The binder covers a patch on a probable succinyl-diaminopimelate desuccinylase from Gammaproteobacteria, centered on a helix near the enzyme's C-terminus. A short loop and the start of the N-terminal helix adjoin this surface, as does the end of another helix. The starting design is a 75-residue minibinder that meets the patch with its first two helices and the loop between them.

Target sequence: MNSTLSLTQKLLSFNTINPPGNEAECMQFLADYLKHKGFETKLHSFGEQRMNLLAWISGSKTGKPLGFTGHIDTVPLGKTPWKFDPFGHDIHGDKLYGRGVSDMKASIAAFIIACIQQQAALRNSTGVVLYLTGGEETGCDGAKALLAEEHVPEPGALIVGEPTNNYPIIGHKGALWLRCALKGKTAHGSMPSLGINAIYLAVDALGKIKDHSLGAPHPLMSSPTMNVSRIQGGENINSVPDYVHFDMDIRSVPNLPHQQISQQLAALLGESAVLTTLVDLPAVLTDEKHTWVRQVYQHCQALHQQPLEAKTMPYFTDASLLVPALGNPPCIVLGPGEPEQAHQTDEYCSIVKMEAAKTLYSKIISDWASA

Starting binder sequence: MEKESRKIFKQLMDILEDISENIGDFTLAEIAALAEYFLEEAEDLDPDEYREILTSLIEVIDKKLEFEEGDEDED

A model of the two together, with the target as the first chain:
């Protein structure tokens, strides 16, 4: 497995569909492969057959290494039958097919091969660190567990290998998922005035939520959004219900921190509403003027043969957890694969663009080693 | 073996045909990056097959150069 394509095909052969994830076998393969190629490796279990991998090449220079992060878990196949075996790694023309090829096993393979090819340069630099995670698709479970370990190295810059068709992305929206619980008082349904109906408390709360503005839009990410996605309550038809909850999916922007959103909603809903955080993944944004970001953009502009504007994306990555916990490095989302192919039936990645990503990563590594 | 060599040759030719049919989907720099991959994969091919791969890659590059000249003239 000396090519990006062959390593990608090997990674696709592992069923890492989450849930349940089953990342351990794939991570053990990667640890053994990388160790044989001259990396240091450290495996970290975070559940039954759940595994993260930290891998690095130590450099001779003092300073923070170049970082790369990627997840090896994938999403379920859906209900539509696949035309190409999701674990078969079939090639048809320029397309490699398989669940996870675009999201995001191809970028992991491409970055690894670029590191192997640049190994001498990396050893004469500050080095490189790979944060290879499981559990990303269910709310960054692996990244959370990785960060609970002692002495996780801080990178000087971070690449997130999610599929961007090799376009650089300088940030993404956050995700704040909240549960609002409302408590009433039971009573016999024939005597409702003796109780406090929790469903009617939820109607009042939802009325306030429906028209609430979270805040101003962000110049690069547009408006934050809030969607009530679930409501549940009541036990039996002849009783006044004493409990209801509803769930809110909030997509945030950097100028509206999650703590501020929670405080707004607590004030709006009052003391009777109990807010519980289900998911807290902050927005990520890097200054487009950062020297490293401009160097990455230079290579991407050469690849695409056009000037490129700063862009963001609406979905979260492990960067929400890794960036703030690891010293706020500049962060770019950059990987092969079509964003539209992520999570789709008959997912594919272009072999040409996969190899272009390896070359792009190699140039980024070369710049890092020269600094 | 001989069966594996023939499979590799067919795969490389299929990639080139697909690129050629969809030339607007790729930049010259993306196609150029493929050359390194092709040299590595074609290492053990029969000399005539190796020559055919290189000839076909050159033809795809020439097609892309013509496509970009036409595209640049169009605004």
């Amino acid at each position: 497995m000396n090519s990006t394509l062959s390593l990608t095909q090997k990674l696709l052969s592992f069923n890492t569909i989450n849930p349940p994830g089953n990342e351990a076998e794939c991570m053990q393969f990667l640890a053994d492969y990388l160790k044989h190629k001259g990396f240091e490796t450290k495996l970290h279990s975070f559940g039954e057959q759940r595994m993260n991998l930290l891998a690095w090449i130590s450099g001779s220079k003092t300073g923070k290494p170049l970082g790369f992060t990627g997840h090896i878990d994938t999403v379920p196949l859906g209900k539509t039958p696949w035309k190409f075996d999701p674990f078969g790694h079939d090639i048809h023309g320029d397309k490699l097919y398989g669940r996870g090829v675009s999201d995001m096993k191809a970028s992991i393979a491409a970055f690894i091969i670029a590191c192997i090819q640049q190994q001498a340069a990396l050893r004469n630099s500050t080095g490189v660190v790979l944060y290879l995670t499981g559990g990303e698709e269910t709310g960054c479970d692996g990244a959370k567990a990785l960060l609970a370990e002692e002495h996780v190295p801080e990178p000087g810059a971070l690449i997130v290998g999610e599929p961007t068709n090799n376009y650089p992305i300088i940030g993404h929206k956050g995700a704040l998922w909240l549960r609002c619980a409302l408590k009433g008082k039971t009573a016999h349904g024939s005597m409702p005035s003796l109780g406090i109906n929790a469903i009617y408390l939820a109607v009042d709360a939802l009325g306030k939520i429906k028209d609430h503005s979270l805040g101003a839009p962000h110049p690069l990410m547009s408006s934050p959004t809030m969607n009530v996605s679930r409501i549940q309550g009541g036990e039996n038809i002849n009783s006044v219900p004493d409990y209801v909850h509803f769930d809110m999916d909030i997509r945030s922007v950097p100028n509206l921190p999650h703590q501020q959103i929670s405080q707004q909603l607590a004030a709006l809903l009052g003391e009777s509403a109990v807010l519980t955080t289900l998911v807290d993944l902050p927005a990520v944004l890097t200054d487009e003027k950062h020297t490293w970001v401009r160097q990455v953009y230079q290579h991407c502009q050469a690849l695409h043969q056009q000037p490129l504007e700063a862009k963001t994306m609406p979905y979260f990555t492990d960067a929400s957890l890794l960036v703030p916990a690891l010293g706020n490095p500049p962060c770019i989302v950059l990987g092969p694969g079509e964003p539209e192919q992520a999570h789709q039936t008959d997912e594919y990645c272009s072999i040409v663009k996969m190899e272009a990503a390896k070359t792009l990563y190699s140039k980024i590594i070369s710049d890092w080693a020269s600094a | 073996m001989e069966k594996e060599s023939r499979k590799i040759f067919k795969q490389l030719m299929d990639i080139l045909e697909d690129i050629s049919e969809n030339i607007g989907d790729f930049t010259l720099a993306e196609i150029a990056a493929l050359a390194e991959y092709f040299l590595e994969e074609a290492e053990d091919l029969d000399p005539d097959e190796y020559r055919e791969i290189l000839t076909s890659l050159i033809e795809v590059i020439d097609k892309k150069l013509e496509f970009e000249e036409g595209d640049e003239d169009e605004d």

All structures and effects described here come from computational prediction of the interface, and none is measured in a laboratory. Each variant mutates the current lead, the best binder up to that point, and is compared with it.

I8->Q + Y37->M leaves the modelled interaction about as strong as in the starting design. Position 8, in helix 1, makes no lasting contact with the target in either form. In helix 2, methionine keeps the tyrosine's contact with target E355 but loses target L5, while binder E41 gains a hydrogen bond to target S3. Neither mutation is kept.

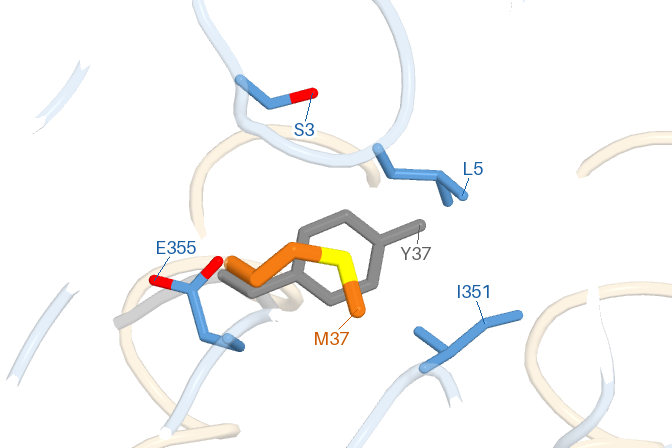
Y37->M is shown near target S3, L5, I351 and E355, with the old side chain in gray, the new one in orange and target residues in blue. Dashes in these pictures mark polar contacts in a single prediction; a bond that most other predictions lack is treated as absent in the text.

T27->N + E36->D is predicted to destabilize the complex. In the binder's loop, T27 hydrogen-bonds to the backbone of target L303 and rests against H304 and Q305, whereas asparagine retains only the hydrogen bond. In helix 2, the shorter aspartate loses the salt bridge from E36 to target K358. Either loss could contribute, and the variant is dropped.

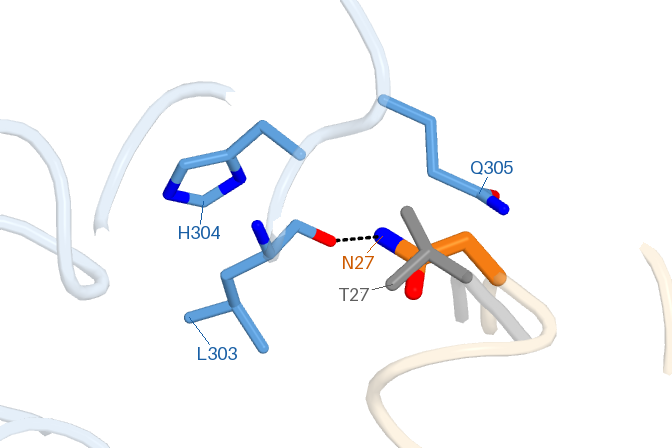
T27->N is shown with target L303, H304 and Q305.

With I31->N, the modelled interaction gets much weaker. This helix 2 isoleucine only grazes target V352, and asparagine makes no persistent contact. Elsewhere, binder E30 loses its packing against target K353, and binder D14 gains a hydrogen bond to the backbone of target G93. So large an effect from so marginal a contact suggests that I31 supports the binder's own hydrophobic core, where a polar amide would fit poorly. The isoleucine stays.

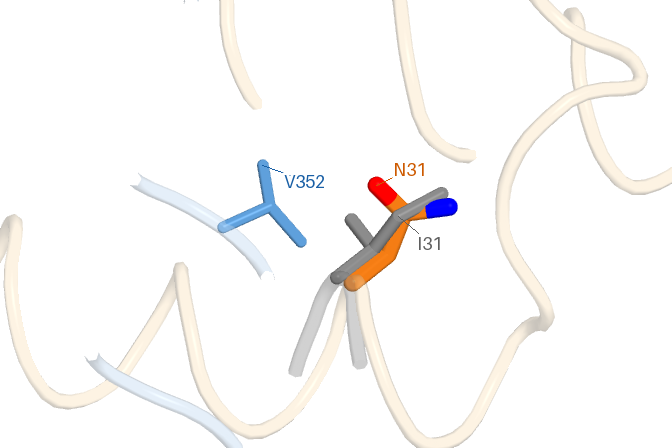
I31->N is shown beside target V352.

I19->V + E30->M is expected to reduce affinity sharply. In the current lead, I19 of helix 1 lies against target V352, and E30 of helix 2 fits among target L303, K353 and A356. The variant cannot be placed reliably on the target, so its new contacts are unknown. Trimming a hydrophobic contact and removing a negative charge beside a lysine are both plausible costs, and the pair is discarded.

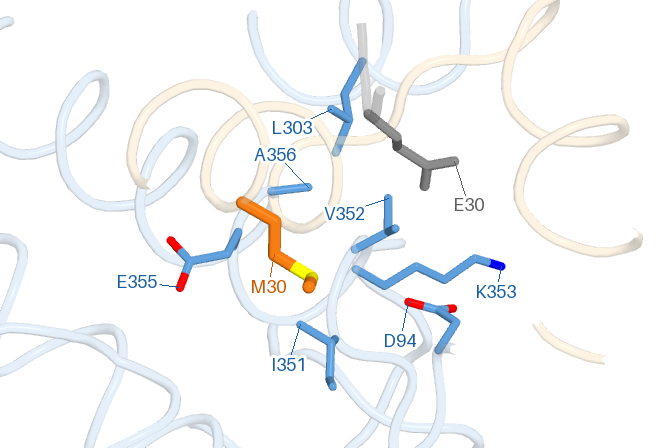
E30->M is shown with the variant laid onto the earlier design's pose, near target residues including L303, V352, K353 and A356.

The variant I15->N weakens the modelled interaction. Isoleucine at this helix 1 position contacts target I351. Asparagine instead lies against target G93 and D94 and hydrogen-bonds to D94, while binder I19 picks up target D94 and binder Y37 picks up target I351. The new polar contact apparently does not repay the loss of a hydrophobic side chain, and the mutation is not adopted.

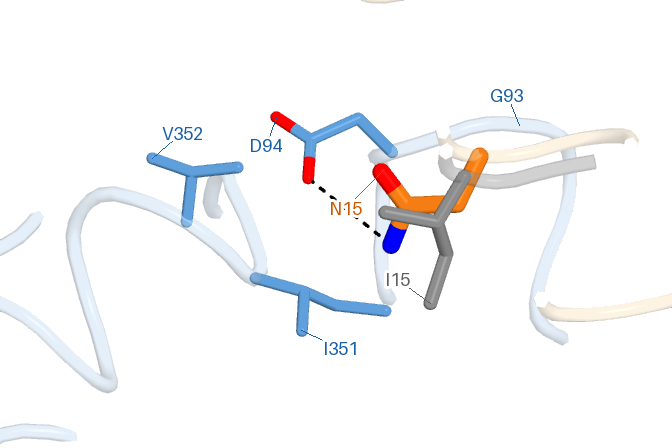
I15->N is shown with target G93, D94, I351 and V352.

For E36->D + Y37->F, predicted affinity is essentially unchanged. Aspartate again gives up the salt bridge to target K358, while phenylalanine keeps the ring's contacts with target L5 and E355 and adds I351. The two effects may cancel, or the salt bridge may matter little, which would point to T27->N as the costly mutation in the earlier pair. The starting design remains the current lead.

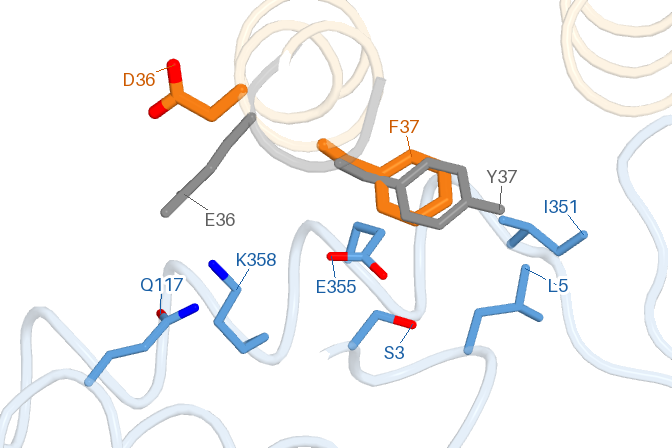
Y37->F and E36->D are shown with target residues including L5, I351, E355 and K358.

D18->H + I31->F is predicted to destabilize the complex severely. D18, in helix 1, hydrogen-bonds to the backbone of target D94 and forms a salt bridge with target K95, although it also sits near the like charge of D94. Histidine stays against target G93 and D94 but makes neither polar interaction. F31 has no consistent target contact, and its bulk may disturb the binder's core. The two contributions cannot be separated, and both mutations are rejected.

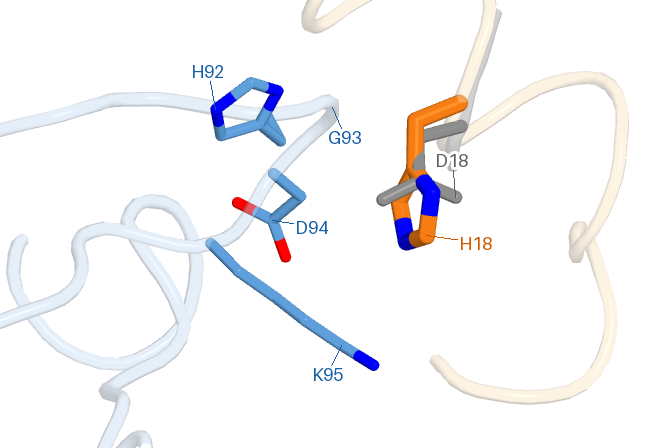
D18->H is shown with target H92, G93, D94 and K95.

Q11->V has no appreciable effect on the modelled interaction. The helix 1 glutamine only brushes target I91, whereas valine settles against it, and binder A33 gains a contact with target T359. This extra packing seems to count for little, and the mutation is not carried forward.

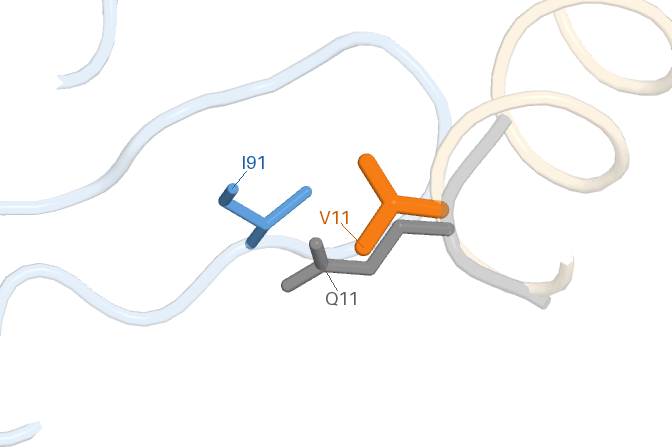
Q11->V is shown beside target I91.

Expected affinity also holds level with Q11->Y. The larger ring reaches target L5 in place of the glancing contact with I91. Since polar, branched and aromatic side chains fare alike, position 11 appears to be a tolerant site at the edge of the interface. Q11 is retained.

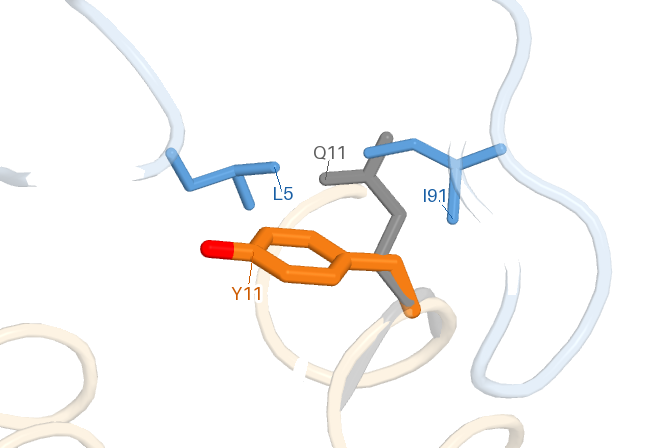
Q11->Y is shown with target L5 and I91.

L34->I is predicted to stabilize the complex. Leucine at this helix 2 position contacts only target V352, while isoleucine engages I351, V352 and E355 on the target's central helix. The two side chains are the same size, so the benefit probably comes from shape, with branching nearer the backbone fitting this surface more closely. This variant becomes the current lead.

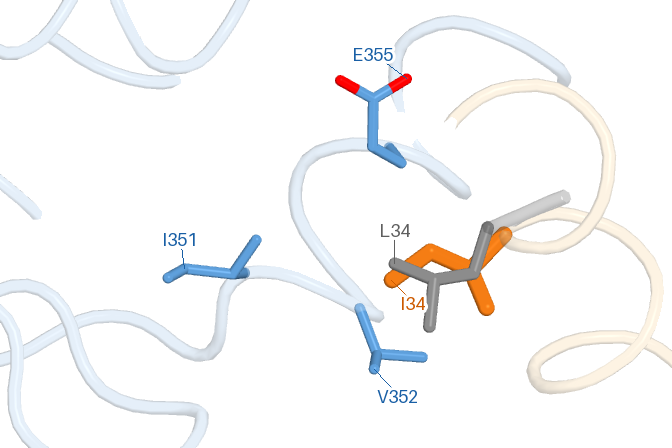
L34->I is shown with target I351, V352 and E355.

When Y37->F + F38->V is added, the modelled interaction gets stronger. In the current lead, Y37 touches only target E355, and phenylalanine adds a nonpolar contact with target L5. Neighboring position 38 stays clear of the target before and after. Binder I15 and F26 lose contact with target D94, and the backbone of binder D25 loses its hydrogen bond to target K353. Because Y37->F brings no net gain alongside E36->D, the benefit here may depend on I34, on keeping E36, or on repacking around V38. Both mutations are carried forward.

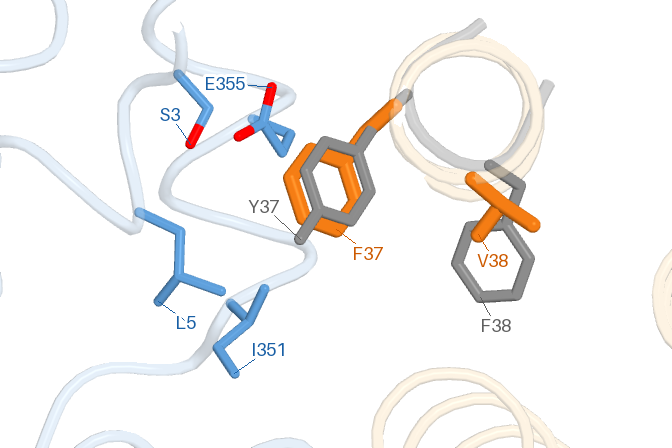
Y37->F and F38->V are shown with target S3, L5, I351 and E355.

I19->V on its own makes little difference to predicted stability. The smaller side chain exchanges target V352 for D94, and binder I34 loses its contact with target E355. This tolerance suggests that E30->M is the main liability in the earlier pairing, although the surrounding binder sequence now differs. The current lead keeps I19.

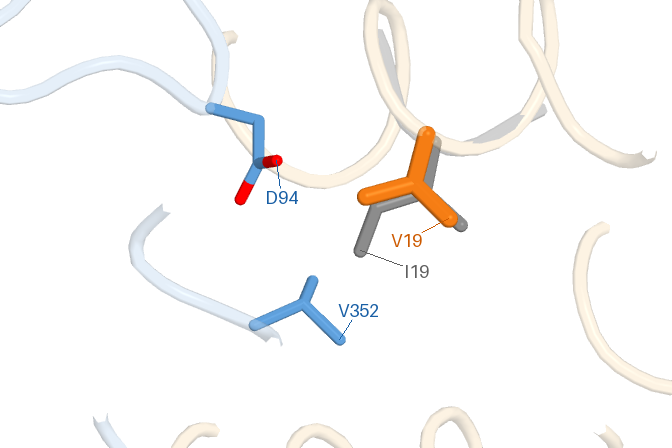
I19->V is shown with target D94 and V352.

I15->L + A29->P is expected to enhance affinity. Leucine keeps position 15 hydrophobic but contacts target D94 in place of I351. Proline retains the alanine's contact with target L303 and adds Q305, and binder E30 gains packing against target K353. Proline is often well suited to the first turn of a helix, so it may steady the start of helix 2, but neither mutation is tested alone. The pair enters the current lead.

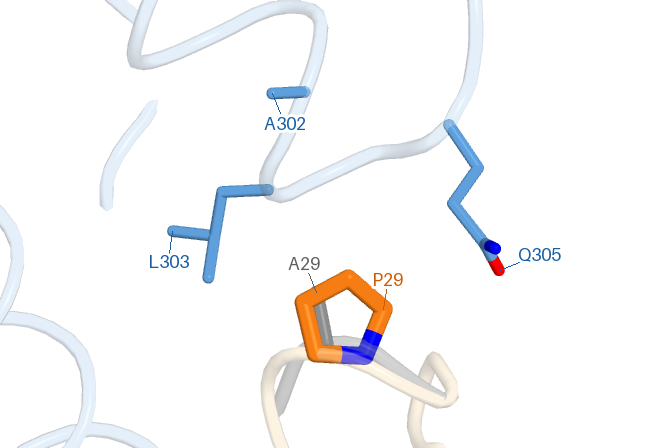
A29->P is shown with target A302, L303 and Q305.

With E17->A + D73->A, the modelled interaction stays about the same. Neither position 17 in helix 1 nor position 73 in the binder's acidic tail engages the target, before or after mutation, which is consistent with these charges being dispensable. The variant is set aside.

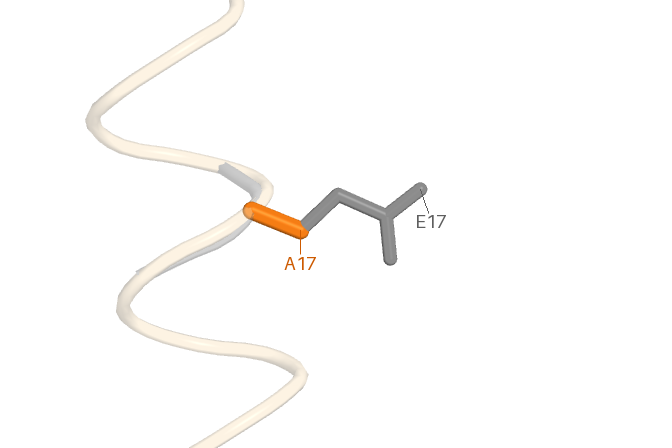
E17->A is shown with no target residue close enough to be drawn.

The best design overall carries I15->L + A29->P + L34->I + Y37->F + F38->V. Its modelled interaction is much stronger than that of the starting design, and its interface is predicted with confidence.

Final binder sequence: MEKESRKIFKQLMDLLEDISENIGDFTLPEIAAIAEFVLEEAEDLDPDEYREILTSLIEVIDKKLEFEEGDEDED

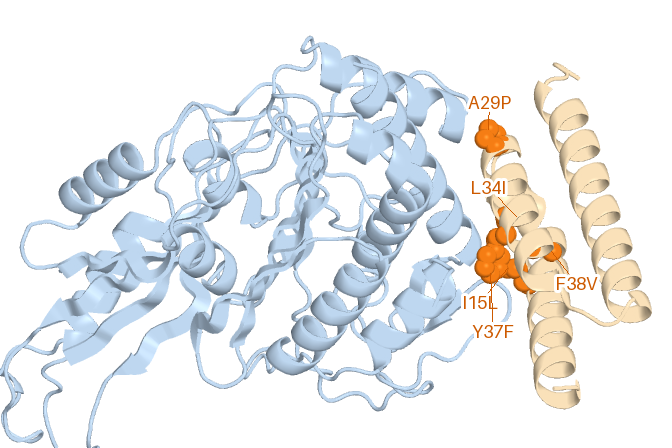
The whole final complex is shown with the target in pale blue, the binder in pale orange and the side chains that differ from the start as orange spheres.

The predictions favor a binder that covers the target's central helix with closely fitting nonpolar side chains. Binder I34 supplies a branched shape against target I351, V352 and E355, and F37 lays a ring against target L5 and E355. Binder I19 and F26 also cover target V352, and the small A33 meets target A356. Toward target L303 to Q305, the favored arrangement has hydrogen bonds from binder T27 and the L28 backbone, a proline at 29, and a glutamate at 30 that pairs with target K353. At the target's G93 and D94 loop, it has a hydrophobic residue at binder position 15 and an aspartate at 18 bonded to the target backbone.

The predictions argue against asparagine at binder position 15 and especially at 31, where isoleucine seems to matter despite scant target contact. They also disfavor T27->N, E30->M, D18->H and I31->F, with less certainty because each appears only in a pair. Extra packing from position 11 and removal of the charges at 17 and 73 offer no expected gain.